# A helical minibinder against an S51 family peptidase

A tyrosine on a loop, between a glutamate and a pair of lysines, was the most distinctive residue of this site on the target, a member of peptidase family S51. A minibinder of 67 residues, with two helices, was modelled against it. The structures and binding effects described here were all inferred by computation, and none was observed in an experiment.

Target sequence: MIFLKNMILTSSLYESIELVKKFLDKNTESKKILFIPTATNVDEYKKYIHLTQKAFEDFGYEVENFDVSIFSENTAKEKLSEAKIVFISGGNTFYLLQELKRKNLTSYLKERIENGLLYIGESAGSVIAAPDIEYASIVDDKTFATELNDYTGLSLVDFYIVPHFEEEPFVKSSRNTVELYKDKLDLKLINNKEAILVENNNFTIIK

Starting binder sequence: SAIARAIAELKALRRRLVDQLDELEEEGKRDGPAGAEARQRRVQRLEFAYWAVQQRIVQLKGELERQ

A model of the two together, with the target as the first chain:
């Protein structure tokens, strides 16, 4: 069976790396990952992203670091057109979406993923796959995205992932997200060791 | 306001946590593998504190908006 849309949505890449490796082994022989750390740009401490990069490298993947915020739309589209695997890191979900929209990348990225580009999301990178990201404001500071006025996500799935569910230090914020949105949105809750596997229009929570 | 002062104090704490994490990285470059396990445990504790402070700041900013 061949799926055109293949995604794995995680909370913590490090804690779910075995699931991610199985996903990659099933779907590609490529060992090259286009690694988009853009969501971390507004964090005061971003050195944790090097541990994420190292986790891929320890399993034999070549990581190409590509911050979309500092490159032209054309350069970013060229990188995405050449990639077989894209990873989008955690960080600030609102800033990440702002930069993707500012570079006119949301439609192109969605089209690439729907047509065979393998997608790995971590935290913010998982949340942006939703139809809308405003629900993430309980966890992420939307004031870092001063130019963002449209919270439409990539719309690659029709559900709303709540990552880090019941994981300190996110226990309070993730429970508040559920309390506020459980009657409004189709929430999918995953902890740090779980992931959501997306194959075309179907999904499975795996652990 | 009290919420604004709490946010300012948390931001100052966050900066100190980042400074300590930076110091541990420099210690690791200088000392190599000696004490690496103890240093990694300190890094883990500081990273947890950093994320906890970050979550608290977001929470308080939300409360300030509702005032």
């Amino acid at each position: 069976m061949i799926f055109l849309k293949n995604m794995i949505l995680t909370s913590s890449l490090y804690e779910s790396i075995e699931l991610v490796k199985k996903f990659l082994d099933k779907n590609t022989e490529s060992k090259k990952i286009l690694f988009i750390p853009t969501a971390t740009n507004v964090d005061e401490y971003k050195k944790y992203i090097h541990l994420t990069q190292k986790a891929f490298e320890d399993f034999g993947y070549e990581v190409e670091n590509f911050d979309v915020s500092i490159f032209s739309e054309n350069t970013a589209k060229e990188k995405l057109s050449e990639a077989k695997i894209v990873f989008i890191s955690g960080g600030n979900t609102f800033y990440l979406l702002q930069e993707l929209k500012r570079k006119n990348l949301t439609s192109y990225l969605k089209e690439r993923i729907e047509n065979g580009l393998l997608y790995i999301g971590e935290s913010a990178g998982s949340v942006i796959a939703a139809p809308d990201i405003e629900y993430a404001s309980i966890v992420d500071d939307k004031t870092f995205a001063t130019e963002l006025n449209d919270y439409t996500g990539l719309s690659l799935v029709d559900f709303y992932i709540v990552p880090h569910f019941e994981e300190e230090p996110f226990v309070k914020s993730s429970r508040n997200t559920v309390e506020l949105y459980k009657d409004k949105l189709d929430l999918k809750l995953i902890n740090n060791k779980e992931a959501i596997l997306v194959e075309n229009n179907n999904f499975t929570i795996i652990k | 306001s009290a919420i604004a002062r709490a946010i300012a104090e948390l931001k100052a704490l966050r900066r100190r946590l980042v400074d300590q994490l930076d110091e541990l990285e420099e210690e690791g470059k200088r000392d190599g593998p000696a004490g690496a396990e103890a240093r990694q445990r300190r890094v883990q504790r500081l990273e947890f504190a950093y994320w906890a402070v970050q979550q608290r700041i977001v929470q308080l900013k939300g409360e300030l908006e509702r005032q």

That tyrosine, the target's Tyr45, was surrounded by Val18 and Leu21 from the binder's first helix and Glu47 and Tyr50 from its second. The first helix also formed salt bridges with target Glu44 and Lys47. The second ran past target Pro169, Phe170 and Lys172, and along the stretch from target Val139 to Asp141. A script chose the swaps, and each candidate was built on and compared with the current lead, the best design up to that point.

## The second helix between target Tyr45 and Lys172

The first candidate carried isoleucine in place of Trp51 and arginine in place of Gln55, and it underperformed the starting design in silico by a wide margin. Trp51 had rested against target Tyr48 and Pro169, while Gln55 had touched Phe170 and hydrogen-bonded to Ser173 and the Val139 backbone. The altered binder could not be placed reliably on the target, and the blame could not be divided between the swaps.

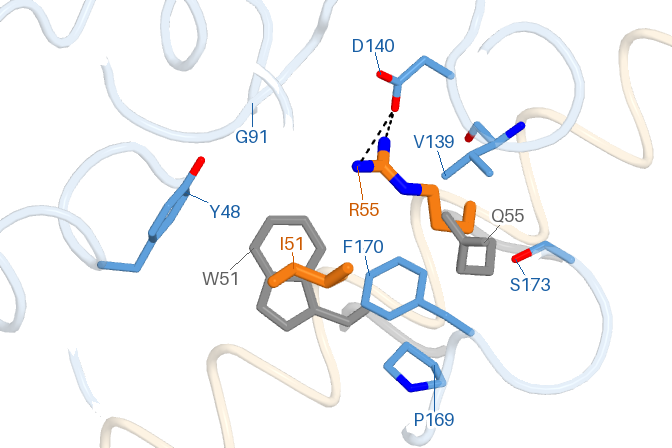
Isoleucine in place of Trp51 and arginine in place of Gln55 near target Tyr48, Val139, Pro169 and Ser173, with old side chains gray, new ones orange and target residues blue. Throughout, dashed lines are the polar contacts of just the one model drawn; the text follows the consensus of the predictions, so the two can differ.

Tryptophan in place of Glu47, with tyrosines in place of Gln59 and Glu65, also underperformed in silico. The tryptophan lay against target Tyr45 and Tyr48 but gave up the glutamate's hydrogen bond to Tyr45. Neither new tyrosine found a lasting partner, whereas Gln59 had leaned on target Lys172 and Glu65 had grazed Thr143. Binder Ala52 also left target Pro169. The added aromatic contact apparently did not cover these losses.

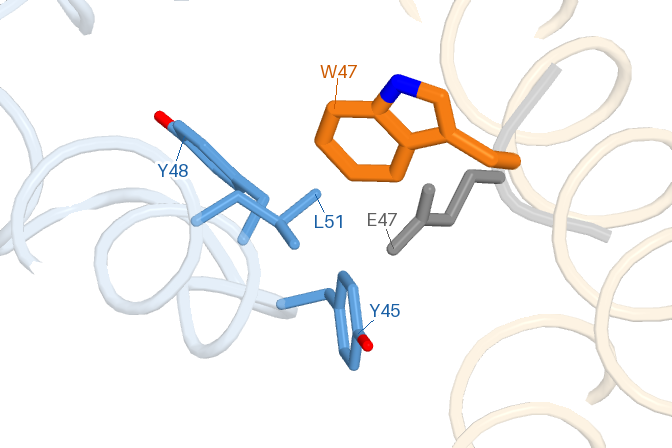
Tryptophan in place of Glu47, beside target Tyr45, Tyr48 and Leu51.

## The first helix at target Tyr45

With isoleucine in place of Leu21 as its only swap, the next candidate underperformed in silico. Both side chains sat against target Tyr45, so the contacts offered no explanation. Isoleucine branches closer to the backbone and may have suited the helix less well.

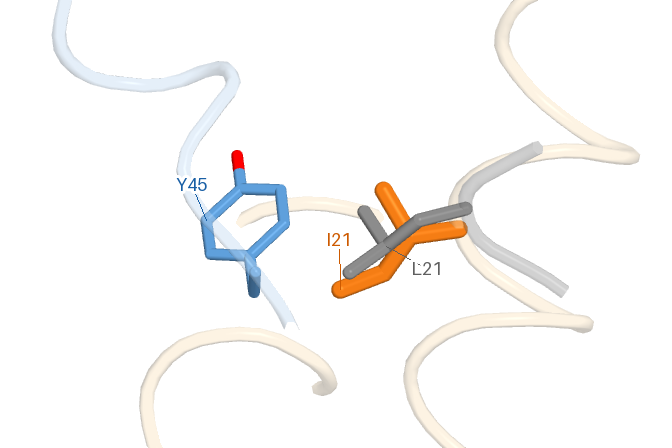
Isoleucine in place of Leu21, next to target Tyr45.

## The contact face of the second helix

A candidate with tryptophan in place of Gln55 and tyrosine in place of Gln59 underperformed the current lead in silico. The tryptophan reached target Lys172 and kept a hydrogen bond to Ser173, but lost the glutamine's hold on Phe170 and the Val139 backbone. Tyr59 again failed to engage the target. A glutamine amide can serve two polar partners at once, which an indole may have been unable to imitate.

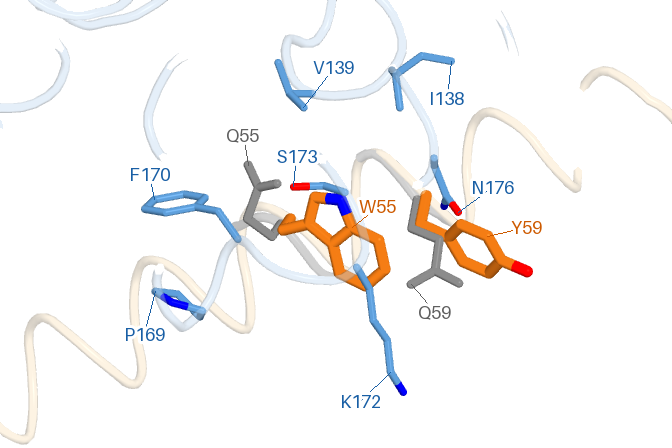
Tryptophan in place of Gln55 and tyrosine in place of Gln59, with target Val139, Phe170, Lys172 and Ser173.

Isoleucine in place of Ala34, aspartate in place of Gln44 and isoleucine in place of Val58 together ran about level with the current lead in silico, and were not kept. Binder positions 34, in the loop, and 44, in the second helix, had no stable target contact before or after. Ile58 retained the valine's packing against target Val139 and Asp140, though not Asp141, suggesting room for a slightly larger aliphatic group.

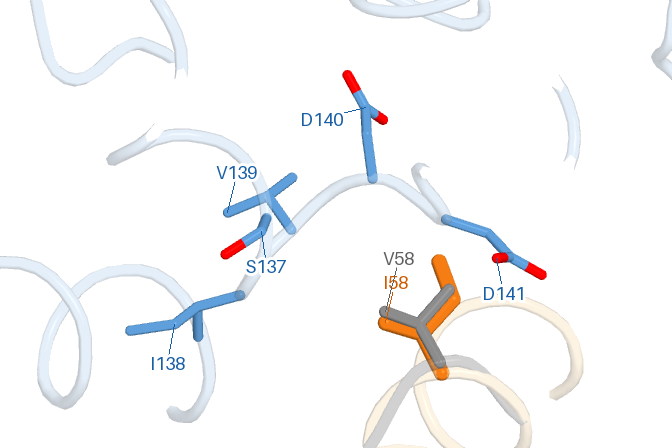
Isoleucine in place of Val58, along target Ser137 to Asp141.

Histidine in place of Phe48, proline in place of Tyr50 and asparagine in place of Gln54 made a candidate that underperformed severely in silico. No trustworthy arrangement of the complex emerged. Phe48 had covered target Glu168 and Pro169, Tyr50 had hydrogen-bonded to the backbone of target Glu44 and Tyr45, and Gln54 had only brushed Asp43. Proline cannot make those bonds and tends to break helices, which made it a likely but unproven culprit.

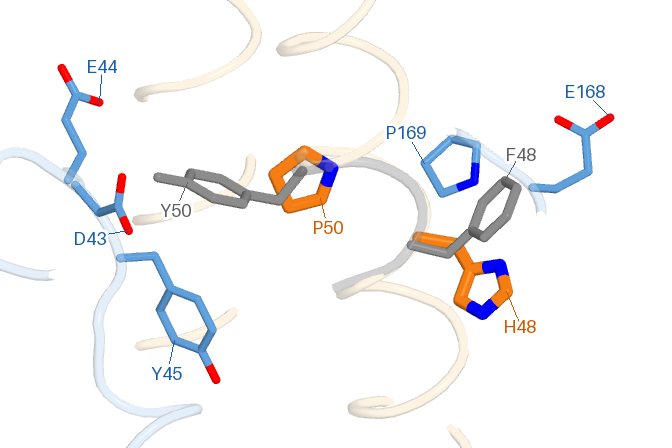
Histidine in place of Phe48 and proline in place of Tyr50, overlaid on the earlier design's pose near target Glu44, Tyr45, Glu168 and Pro169.

## The charges at target Lys172 and Asp141

Glutamate in place of Gln59 outperformed the starting design in silico, and this candidate became the current lead. The glutamine had simply rested on target Lys172. Glutamate, nearly the same shape, preserved that contact and added a salt bridge to the lysine, the probable source of the gain.

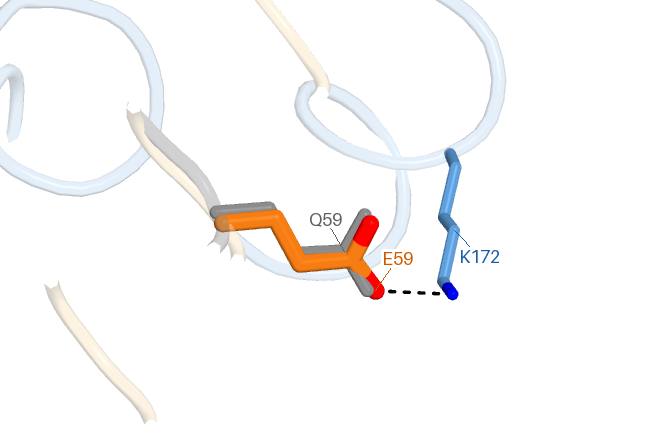
Glutamate in place of Gln59, facing target Lys172.

Next came phenylalanine in place of Arg15, leucine in place of Val43 and tyrosine in place of Lys61, a combination that greatly underperformed in silico. Binder position 15, in the first helix, only skimmed target Glu44 either way, and position 43 stayed at the fringe of target Tyr45. The clearest change was at 61, where tyrosine still touched target Asp141 but could not replace the lysine's salt bridge. That loss plausibly mattered, although it was not tested alone.

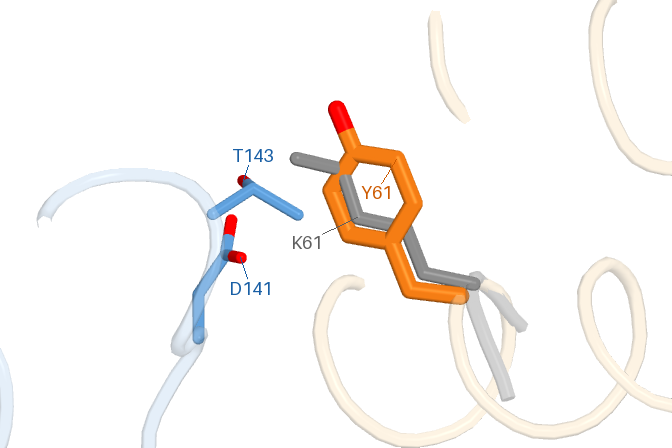
Tyrosine in place of Lys61, near target Asp141 and Thr143.

## The surface between target Tyr48 and Pro169

The candidate with aspartate in place of Glu25, phenylalanine in place of Trp51 and asparagine in place of Gln54 outperformed the current lead in silico, and all three swaps were carried forward. Asp25 maintained the salt bridge to target Lys47, Phe51 still spanned target Tyr48 and Pro169, and Asn54 withdrew from a marginal contact with Asp43. Elsewhere, binder Lys61 gained a hydrogen bond to target Thr143. The smaller side chains may have let the helices settle better, but no single swap could be credited.

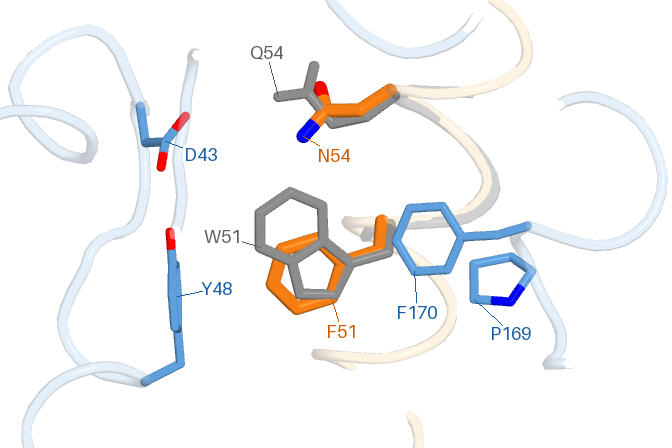
Phenylalanine in place of Trp51 and asparagine in place of Gln54, with target Asp43, Tyr48, Pro169 and Phe170.

Phenylalanine in place of Val43, paired with tyrosine in place of Phe51, underperformed in silico. Phe43 made fuller contact with target Tyr45 than the valine had, but binder Glu47 lost both its packing and its hydrogen bond there. Tyr51 stayed on target Pro169 while exchanging Tyr48 for Phe170, and binder Asp25 no longer packed against target Lys47. Either swap could have displaced the established contacts.

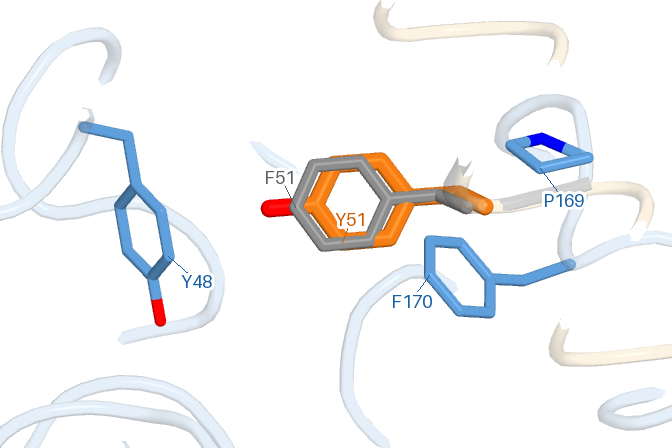
Tyrosine in place of Phe51, among target Tyr48, Pro169 and Phe170.

## The patches around target Val139 and Pro169

On its own, asparagine in place of Val58 underperformed the current lead in silico. The amide hydrogen-bonded to the backbone of target Ile138 and Val139 and still met Asp141, but the valine's packing against Val139 and Asp140 was gone. Binder Lys61 also lost its packing against target Asp141 and its bond to Thr143. The new hydrogen bonds seemed a poor trade for a snug nonpolar fit.

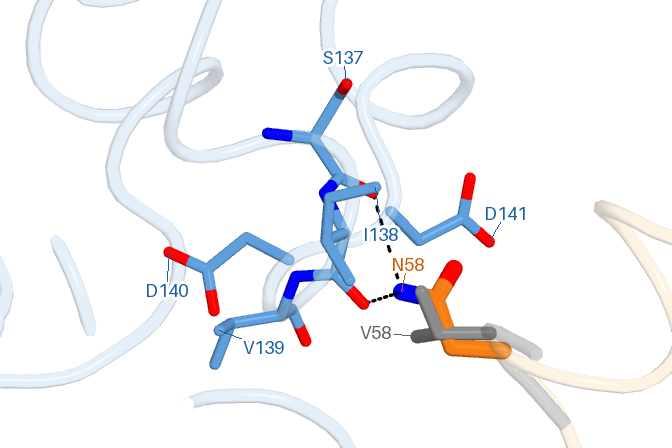
Asparagine in place of Val58, beside target Ile138, Val139, Asp140 and Asp141.

Tyrosine in place of the binder's Phe48 roughly matched the current lead in silico, so the lead stayed as it was. Either ring lay over target Glu168 and Pro169, and the added hydroxyl found no evident partner.

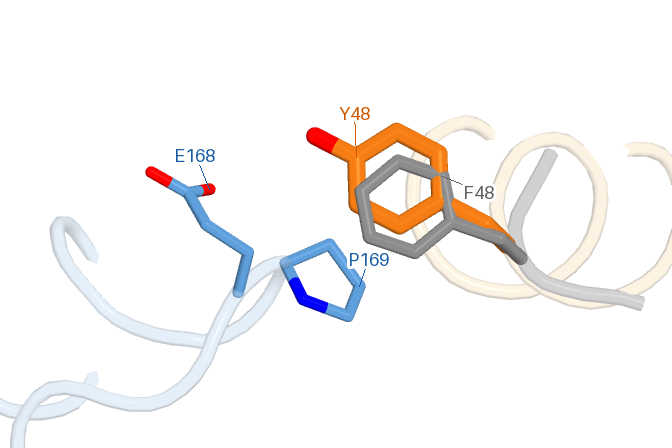
Tyrosine in place of binder Phe48, over target Glu168 and Pro169.

Given asparagine in place of Glu47, isoleucine in place of Ala52 and alanine in place of Gln55, the binder underperformed drastically in silico. Its position on the target became too uncertain for new contacts to be read. The swaps removed the side chains that had hydrogen-bonded to target Tyr45, Val139 and Ser173, and added bulk where alanine had fitted against Pro169. Any of these changes could have contributed.

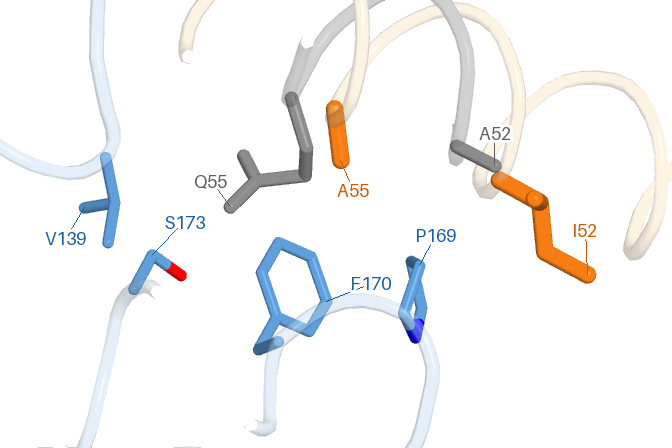
Isoleucine in place of Ala52 and alanine in place of Gln55, near target Val139, Pro169, Phe170 and Ser173.

Tyrosine in place of Phe48 returned alongside leucine in place of Gly62, and the pair outperformed the current lead in silico. Both were kept. The ring contacted target Glu168 and Pro169 as before, while leucine reached target Ile138 from a position where glycine had offered nothing. Because the tyrosine alone had made no appreciable difference to the same lead, this new hydrophobic contact most likely supplied the gain.

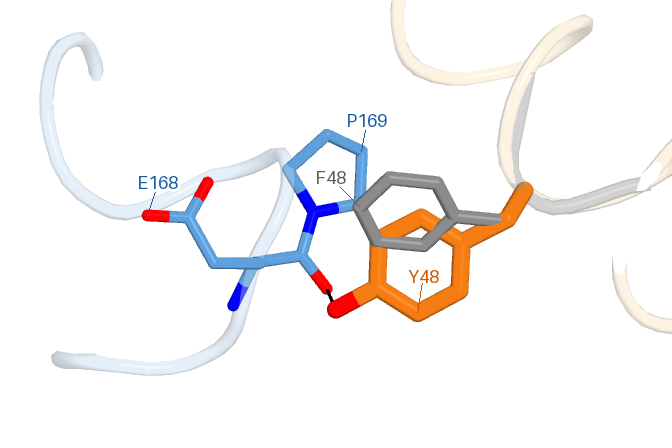
Tyrosine in place of binder Phe48, shown with target Glu168 and Pro169.

## The backbone at target Glu44 and Tyr45

Arginine in place of Tyr50 underperformed heavily in silico, leaving no dependable model of the complex. The tyrosine had packed against target Tyr45 while hydrogen-bonding to the backbone there and at Glu44. Although this loop is acidic, a flexible positive side chain was apparently no substitute for a rigid ring holding a hydroxyl in position. This also fitted the earlier result with proline.

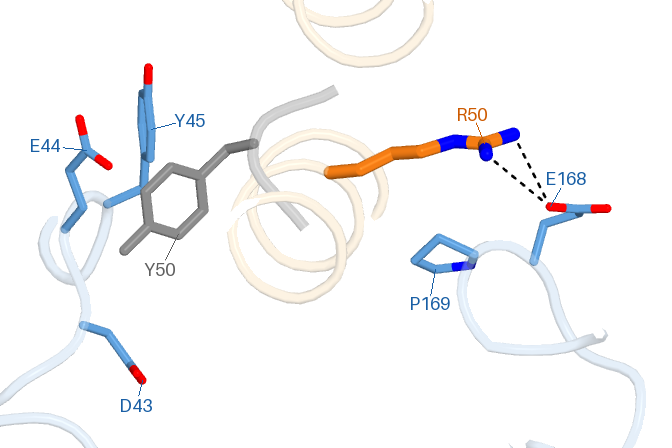
Arginine in place of Tyr50, near target Asp43, Glu44 and Tyr45.

## The second helix across target Ile138 and Pro169

A candidate bearing threonine in place of Val58 and glycine in place of Leu62 underperformed in silico. Threonine, though shaped like valine, made only glancing contact along target Ser137 to Asp141, and glycine surrendered the contact with Ile138. Both swaps removed nonpolar surface, and their shares of the loss could not be separated.

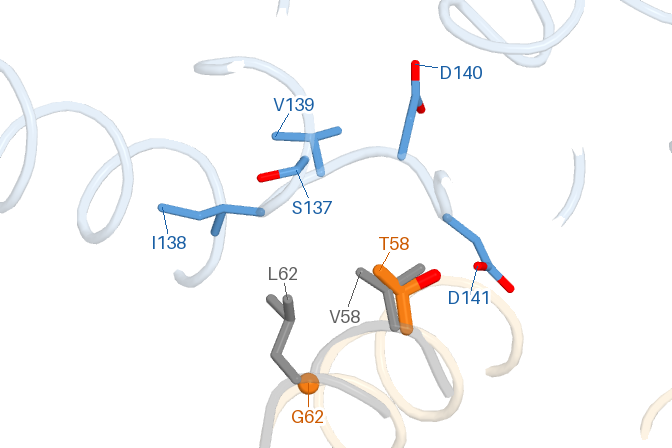
Threonine in place of Val58 and glycine in place of Leu62, along target Ser137 to Asp141.

Valine in place of Phe51 and methionine in place of Ala52 together underperformed in silico by a large margin. The binder shifted on the target. Val51 touched target Pro169 and Phe170 but not Tyr48, and Met52 lost the alanine's seat on Pro169. Binder Gln55 let go of target Phe170 and the Val139 backbone, and Asp25 stopped packing against target Lys47. Shrinking one side chain while enlarging its neighbour probably spoiled the fit around the proline.

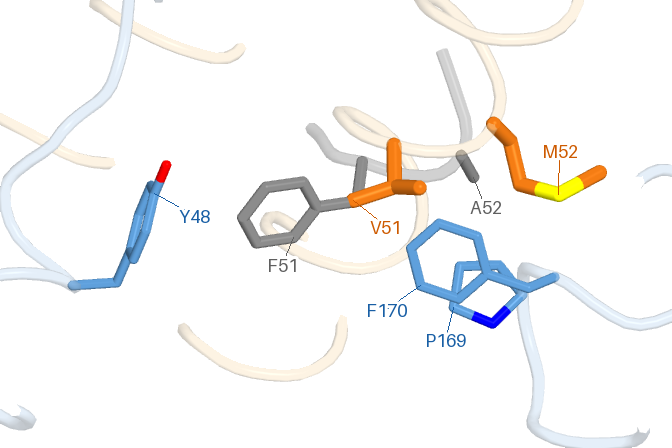
Valine in place of Phe51 and methionine in place of Ala52, with target Tyr48, Pro169 and Phe170.

With lysine in place of Val58, the binder sharply underperformed the current lead in silico. The long side chain extended the valine's packing to target Ile138 and hydrogen-bonded to the backbone of Ser137 and Asp140, yet formed no salt bridge. As with asparagine here, binder Lys61 lost its packing against target Asp141 and its bond to Thr143. Partly burying a charge and disturbing that neighbour may have cost more than the added contacts returned.

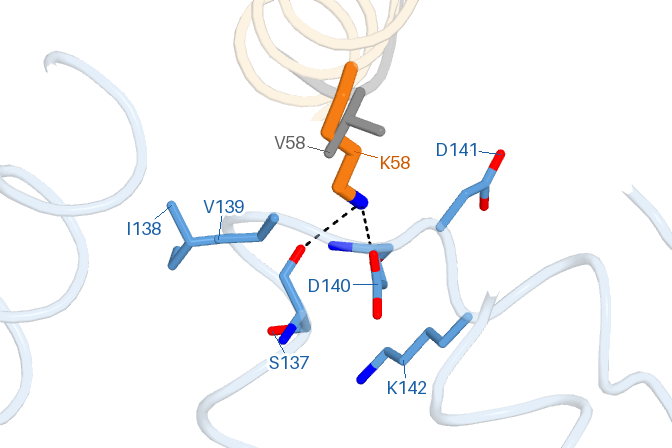
Lysine in place of Val58, beside target Ser137 to Lys142.

## The whole interface

The best design overall was the candidate that introduced Tyr48 and Leu62 together into the binder, having inherited Asp25, Phe51, Asn54 and Glu59. It far outperformed the starting design in silico, and its interface was predicted with confidence.

Final binder sequence: SAIARAIAELKALRRRLVDQLDELDEEGKRDGPAGAEARQRRVQRLEYAYFAVNQRIVELKLELERQ

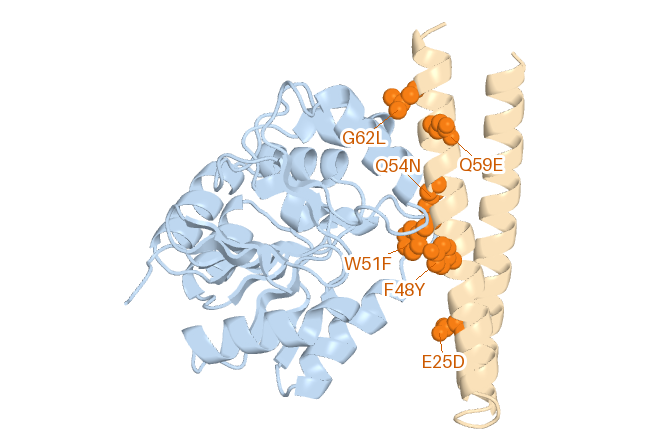
The whole final complex, with the target pale blue, the binder pale orange and side chains that differ from the start as orange spheres.

Around target Tyr45, the predictions favored tyrosine at binder position 50 to bond with the loop backbone, and leucine over isoleucine at 21. Every lead also kept Glu47 hydrogen-bonded to that target tyrosine. Binder Arg14 and Val18 contacted the same loop but were never varied, and either acid at 25 paired with target Lys47.

Around target Pro169, the favored binder had phenylalanine or tyrosine at 48, a phenylalanine at 51 that also reached target Tyr48, a small alanine at 52, and a glutamine at 55 linking target Val139 and Ser173. The evidence for 47, 51, 52 and 55 came only from combined swaps. Farther along, the predictions favored a compact aliphatic residue at 58, glutamate at 59 opposite target Lys172, leucine at 62 against target Ile138 and, less certainly, lysine at 61 opposite target Asp141.

The changes to avoid, by these predictions, were polar or charged side chains at binder position 58, replacement of Tyr50, and combinations that removed the ring at 51 or enlarged Ala52. Added contacts tended to help predicted binding when they left the existing ones intact.